# Nanobody design against a Segatella heavy-metal-associated domain

The target is a heavy-metal-associated domain-containing protein from Segatella.

Target sequence: MPVNGKCNEMCKPRIEKAAKAVPGVLSATWNLKAQKLTLVYDNTKTDTKKVQKAVAASGHDSGNIKASQATYNKLPGCCKYRK

Starting nanobody, numbered sequentially along the chain: QVQLVESGGGLVQAGGSLRLSCAASGRTFSTYAMGWFRQAPGKEREIVGAIIQDGSETYYADSVRGRVTISRDYAQNTVYLQMNSLKPEDTAVYYCAALEPEEGDDGVISLRPKYWGQGTQVTVSS

In silico complex, binder last:
């Protein structure tokens, strides 16, 4: 699923931690070049929308679910992916 | 139809190890991914880990990563959960489940539990 980010050093751990904090997520791996998050999850607990919302709350847009501007502005400069 | 029976639970001291077994009966063992779940008192059931149908990939929740290993024995129709470095917070009823993977977007695997065992109690004392 699409997730925007800019680096492996800070964006990747932040994105993956946010996704894994959602109850029912078993695996979450973000690929910088593909701008995609791979997921394995228990569908009785969660769905992709809940994961996208959690990732956006950490500052990273996921498809049409966007981080608030305030949250995005708090990202480190090396993590600013919006143009 | 698949019947699943867990065994190997018990009382163990913190830092100890335990191996749980899940014996499957029925024709569909090899067609399912298999998962281990747990439910602590007052909490919702949560997935601990899963192993795909052919055993080539395993996945673990962060709460247990590095401390557990899931394996399957196709000749015995059995799935194992080896748990090491046990902590009091690992105290729960442990369940195995047969899981159907659902079609999704590339790189997204939705697991649907279809058959459940009755559970085995694991208690970790401090």
């Amino acid at each position: 699923m699409p997730v925007n980010g800019k680096c492996n050093e800070m964006c990747k751990p932040r994105i993956e931690k946010a996704a894994k904090a959602v109850p029912g997520v078993l695996s979450a791996t973000w690929n910088l070049k593909a701008q995609k998050l791979t997921l394995v999850y228990d569908n009785t607990k969660t769905d992709t929308k809940k994961v996208q919302k959690a990732v956006a709350a950490s500052g990273h847009d996921s498809g049409n679910i966007k981080a608030s501007q305030a949250t995005y502005n708090k990202l480190p400069g090396c993590c600013k992916y919006r143009k | 139809q698949v019947q699943l029976v867990e065994s190997g639970g018990g009382l163990v001291q913190a830092g100890g190890s335990l191996r749980l077994s899940c014996a499957a009966s029925g024709r569909t063992f090899s067609t399912y991914a298999m998962g281990w779940f747990r439910q602590a008192p007052g909490k919702e059931r949560e997935i601990v880990g899963a192993i795909i149908q052919d055993g080539s990939e395993t996945y673990y929740a962060d709460s247990v990563r590095g401390r557990v290993t899931i394996s399957r024995d196709y000749a015995q129709n059995t799935v194992y959960l080896q748990m090491n470095s046990l902590k009091p917070e690992d105290t729960a009823v442990y369940y195995c489940a047969a899981l159907e993977p659902e079609e999704g977007d590339d790189g997204v695997i939705s697991l649907r539990p279809k058959y459940w065992g009755q559970g085995t109690q694991v208690t970790v004392s401090s």

All structures and binding effects here are computed, and however believable they look, none has been measured.

## Round 1

How does V108I+L111M, in CDR3, affect the starting nanobody, our first working design?

Result: The pair is predicted to weaken binding sharply. Originally, V108 grazes the target, while L111 rests against target V40 and forms backbone hydrogen bonds with target Y41 and N43. The variant cannot be placed reliably, so its contacts are unknown.

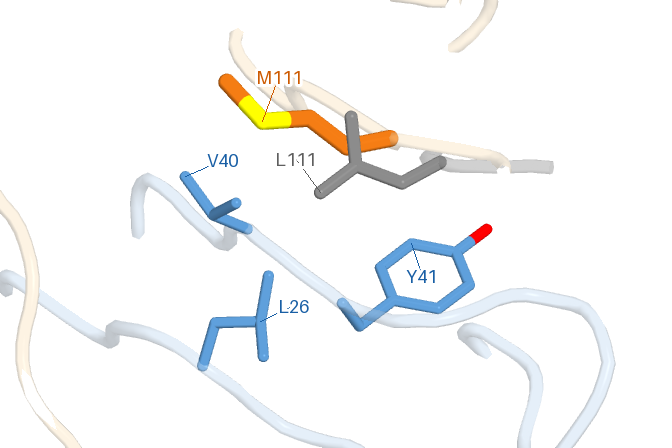
L111M beside target L26, V40 and Y41, with the old side chain gray, the new one orange and target residues blue. Here and below, any dashes link polar atoms that lie close in one sampled model; some don't hold up in repeat predictions, and the text doesn't count them.

## Round 2

What follows from Y59V+V108I+S110F, spanning CDR2 and CDR3?

Result: Binding is predicted to weaken greatly, with no dependable pose. Y59 normally covers target L26, S27 and V40, and S110 hydrogen-bonds to target N43. Valine has less reach than tyrosine and phenylalanine lacks serine's hydroxyl, so either could contribute.

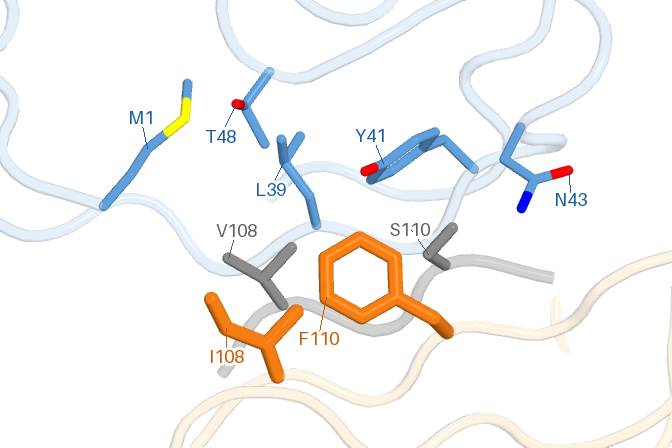
V108I+S110F, overlaid on the earlier pose, near target L39, Y41 and N43.

## Round 3

How does the CDR3 set I109F+L111I+R112Y fare?

Result: It is predicted to weaken binding severely. In the working design, I109 pairs its backbone with target L39 and Y41, I109 and L111 both contact target V40, and R112 meets target N43. Reshaping these side chains may disturb that strand-like pairing, but the variant's placement is too uncertain to tell.

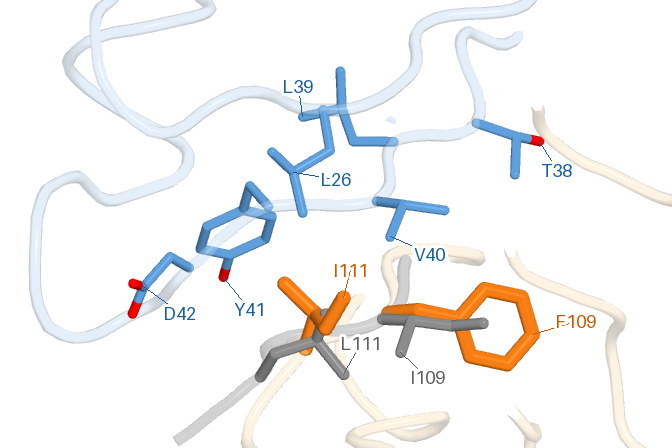
I109F+L111I near target L39, V40 and Y41.

## Round 4

What does I109F+S110T do in the same stretch?

Result: Much weaker binding is predicted, and no trustworthy complex emerges. Threonine retains the hydroxyl that S110 offers target N43, but adds a branch. Phenylalanine may be too bulky beside target V40, though the two effects cannot be separated.

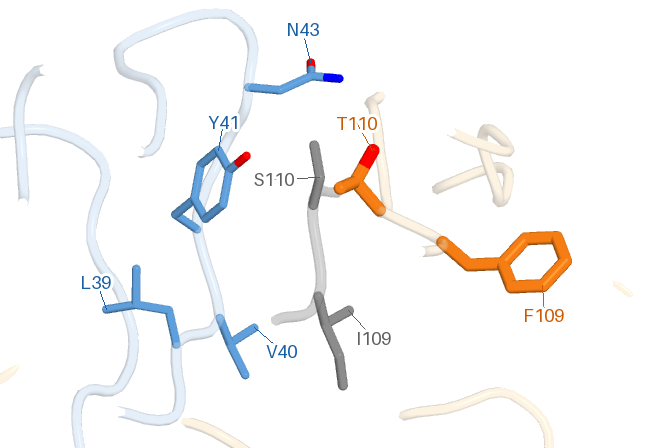
I109F+S110T, superimposed on the earlier pose, with target V40, Y41 and N43.

## Round 5

What happens with I52V+V108T, in CDR2 and CDR3?

Result: These substitutions are predicted to strengthen binding, and both enter the working design. Where valine only brushed the target, T108 nestles against target L39 and Y41 and hydrogen-bonds to the L39 backbone. Threonine has valine's shape but adds a hydroxyl, which probably suits an exposed strand edge.

Binder D106 gains hydrogen bonds to target M1 and T38, while G107 loses its backbone bond to target L39. Position 52 makes no lasting contact either way, though an indirect contribution remains possible.

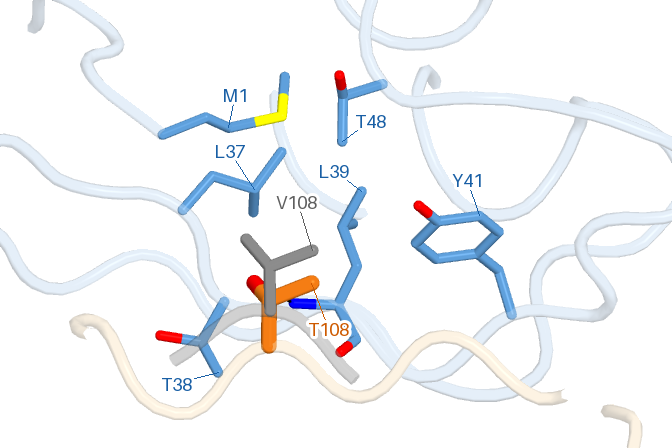
V108T among target M1, L39, Y41 and T48.

## Round 6

How does the CDR2 pair A50G+Y59I perform?

Result: The pair is predicted to weaken binding markedly, leaving the pose unresolved. A50 lies at the fringe of target L26, which Y59 covers along with target S27 and V40. Both replacements are smaller and may leave this largely hydrophobic patch poorly covered.

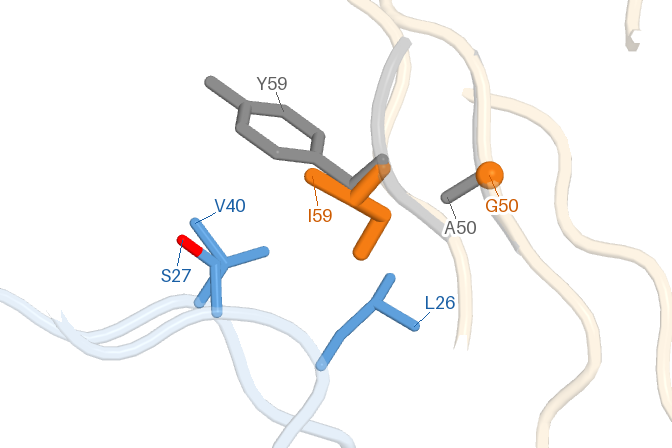
A50G+Y59I, laid over the earlier pose, near target L26, S27 and V40.

## Round 7

What is the effect of I109P+L111S+P113A on CDR3?

Result: Predicted binding weakens drastically, and the model finds no convincing arrangement. Proline lacks the backbone NH available to I109 for strand pairing, serine removes L111's hydrophobic bulk beside target V40, and alanine replaces the ring touching target T44. Any of these could matter.

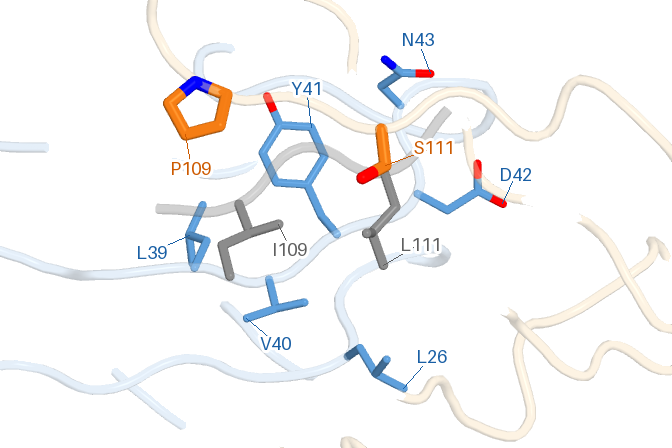
I109P+L111S, mapped onto the earlier pose, along target L39, V40, Y41 and N43.

## Round 8

Where does E57K+L99M+R112K, across CDR2 and CDR3, lead?

Result: The trio is predicted to strengthen binding and is carried forward. K112 contacts target N43 as arginine did, keeping the positive charge, while positions 57 and 99 have no persistent target contact before or after. Framework D62 regains a salt bridge to target K20 seen in the starting design. That may help, but no single substitution can be credited.

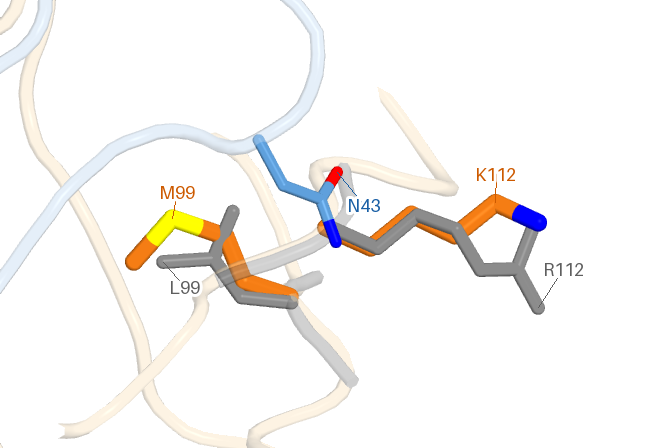
R112K+L99M, shown with target N43.

## Round 9

How does CDR3 respond to G107Y+L111H?

Result: A steep weakening of binding is predicted, without a credible pose. G107 skims target T38 and L39, where a tyrosine might not fit. Histidine also puts a polar ring where leucine met the hydrophobic target V40.

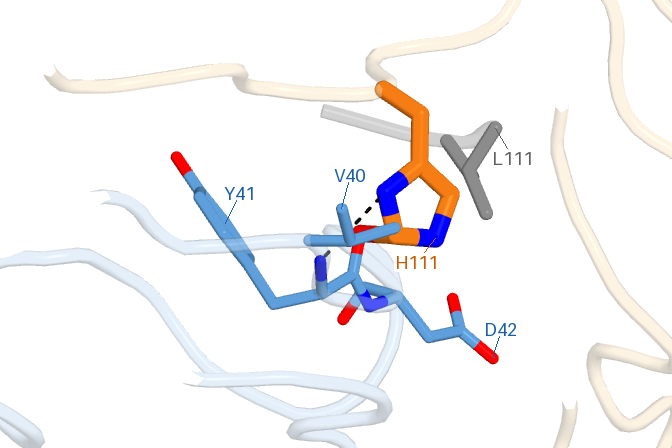
L111H near target V40, Y41 and D42.

## Round 10

What comes of D106F+L111K in CDR3?

Result: This combination is predicted to weaken binding substantially, and its placement is unreliable. Phenylalanine cannot reproduce aspartate's side-chain hydrogen bond to the backbone of target M1. Lysine brings a charge to target V40, plausibly a poor match.

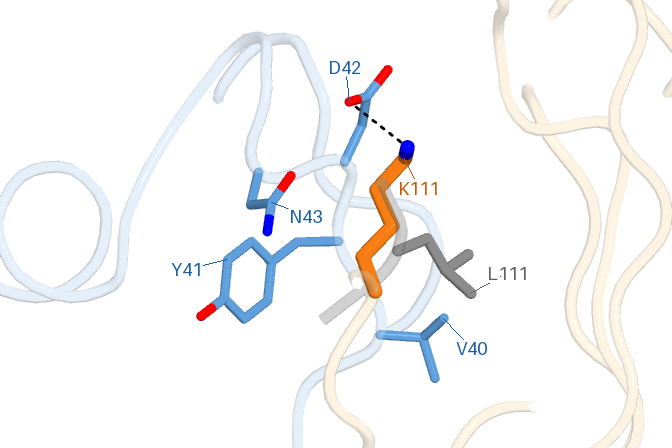
L111K beside target V40, D42 and N43.

## Round 11

What does Y59F+D106H+L111F do across CDR2 and CDR3?

Result: Binding is predicted to weaken considerably. F59 still contacts target L26 and V40, and F111 keeps leucine's contacts while also reaching target L26. H106 retains the bond to target T38 but trades M1 for K36.

Elsewhere, binder I47 and P113 gain contacts, but the pairings of binder D62, T108 and S110 with target K20, Y41 and N43, respectively, disappear. Those losses may outweigh the gains.

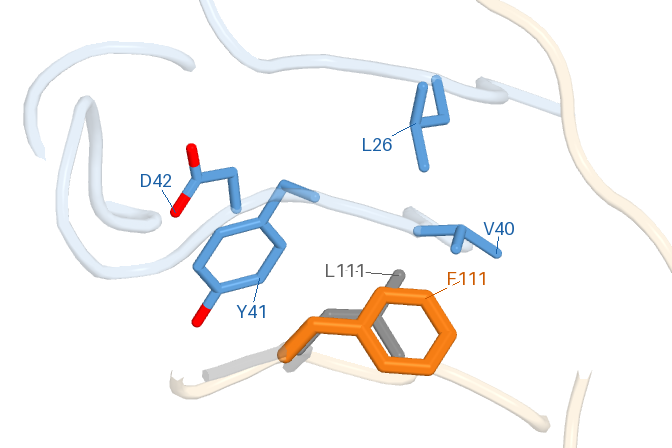
L111F with target L26, V40 and Y41.

## Round 12

How does the CDR3 pair T108I+P113D compare?

Result: It is predicted to weaken binding by a wide margin. I108 touches target M1 and L39 but loses threonine's hydrogen bond and its contact with target Y41. D113 no longer meets target D42, perhaps through charge repulsion.

Binder D106 loses both hydrogen bonds and Y59 leaves target L26. A restored G107 backbone bond and a salt bridge from binder K114 to target D42 apparently do not compensate.

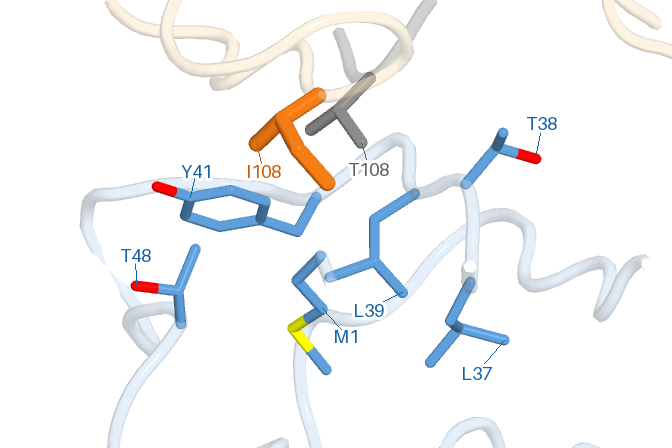
T108I near target M1, L39 and Y41.

## Round 13

What changes with I109Y+P113A in CDR3?

Result: The substitutions are predicted to weaken binding strongly, with no well-defined complex. Tyrosine may crowd the space I109 occupies beside target V40. Alanine gives up the rigid proline that now lies against target D42.

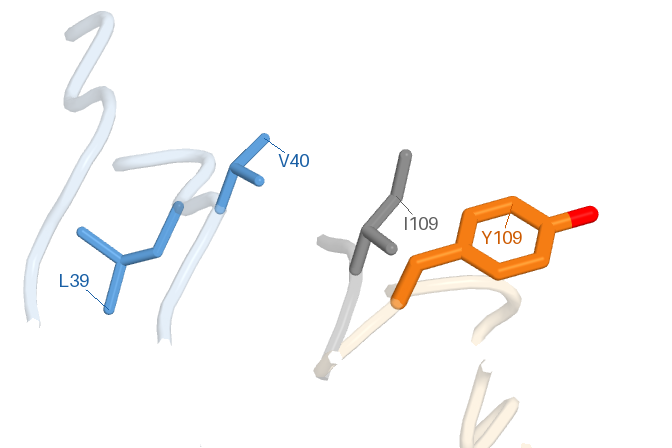
I109Y, overlaid on the earlier pose, beside target L39 and V40.

## Round 14

How does Y59F+D106T+I109F, in CDR2 and CDR3, turn out?

Result: Far weaker binding is predicted, and the pose is uncertain. Y59 loses its hydroxyl, and D106 loses the carboxylate that bonded to target M1. Every aromatic tried at 109 accompanies a large decline, suggesting limited room, though none is tested alone.

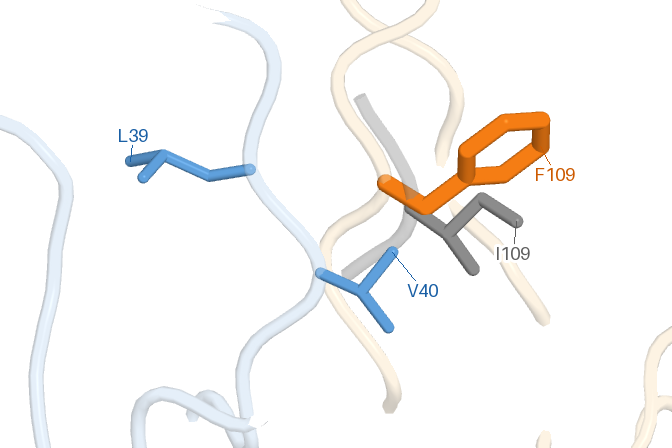
I109F next to target L39 and V40.

## Round 15

What is the outcome of D54I+G104D, in CDR2 and CDR3?

Result: Together they are predicted to strengthen binding, and they join the working design. Neither position contacts the target consistently, before or after. However, binder D106 gains a salt bridge with target K36, and framework R65 hydrogen-bonds to the backbone of target L26. The benefit may be indirect, through altered loop shape.

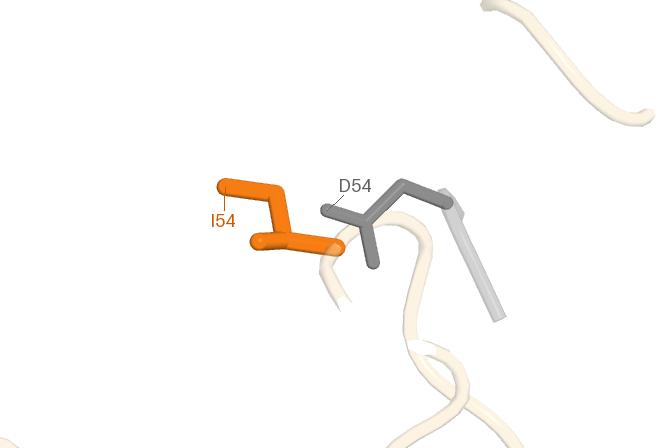
D54I, with no target residue near enough to draw.

## Round 16

What does T28G+F29V do in CDR1?

Result: Predicted binding is essentially unchanged, and the pair is not kept. Neither the old nor the new residues hold a target contact. Binder R65 loses its bond to target L26, with little apparent cost.

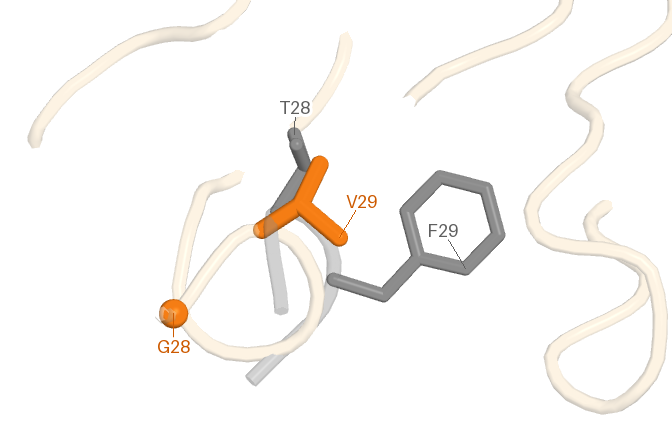
T28G+F29V, with the old binder laid onto the new pose and no target residue close enough to show.

## The final design

The best design carries I52V+D54I+E57K+L99M+G104D+V108T+R112K. It is predicted to bind much more strongly than the start, with a confidently modelled interface.

Final sequence: QVQLVESGGGLVQAGGSLRLSCAASGRTFSTYAMGWFRQAPGKEREIVGAIVQIGSKTYYADSVRGRVTISRDYAQNTVYLQMNSLKPEDTAVYYCAAMEPEEDDDGTISLKPKYWGQGTQVTVSS

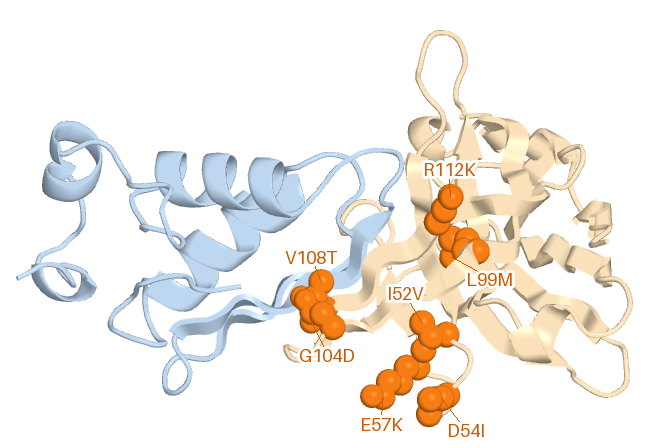
The whole final complex, with the target pale blue, the binder pale orange and side chains differing from the start as orange spheres.

## What this target wants

The predictions favor a CDR3 that runs alongside target residues 38 to 43. Binder I109 and L111 supply backbone hydrogen bonds and medium-sized aliphatic side chains against target V40. Small hydroxyl-bearing residues suit the adjacent positions, with T108 bonding to the backbone of target L39 and S110 to target N43. An acidic D106 reaches target M1 and K36, while K112 and P113 contact target residues 42 to 44.

Outside CDR3, the favored design keeps aromatic Y59 and hydrophobic I47 over target L26, and acidic E44 paired with target K45.

The predictions argue against aromatics or proline at 109, isoleucine at 108, an acid at 113, and replacing Y59, D106 or L111, even conservatively. Because every round combines substitutions, these preferences for individual positions remain inferences.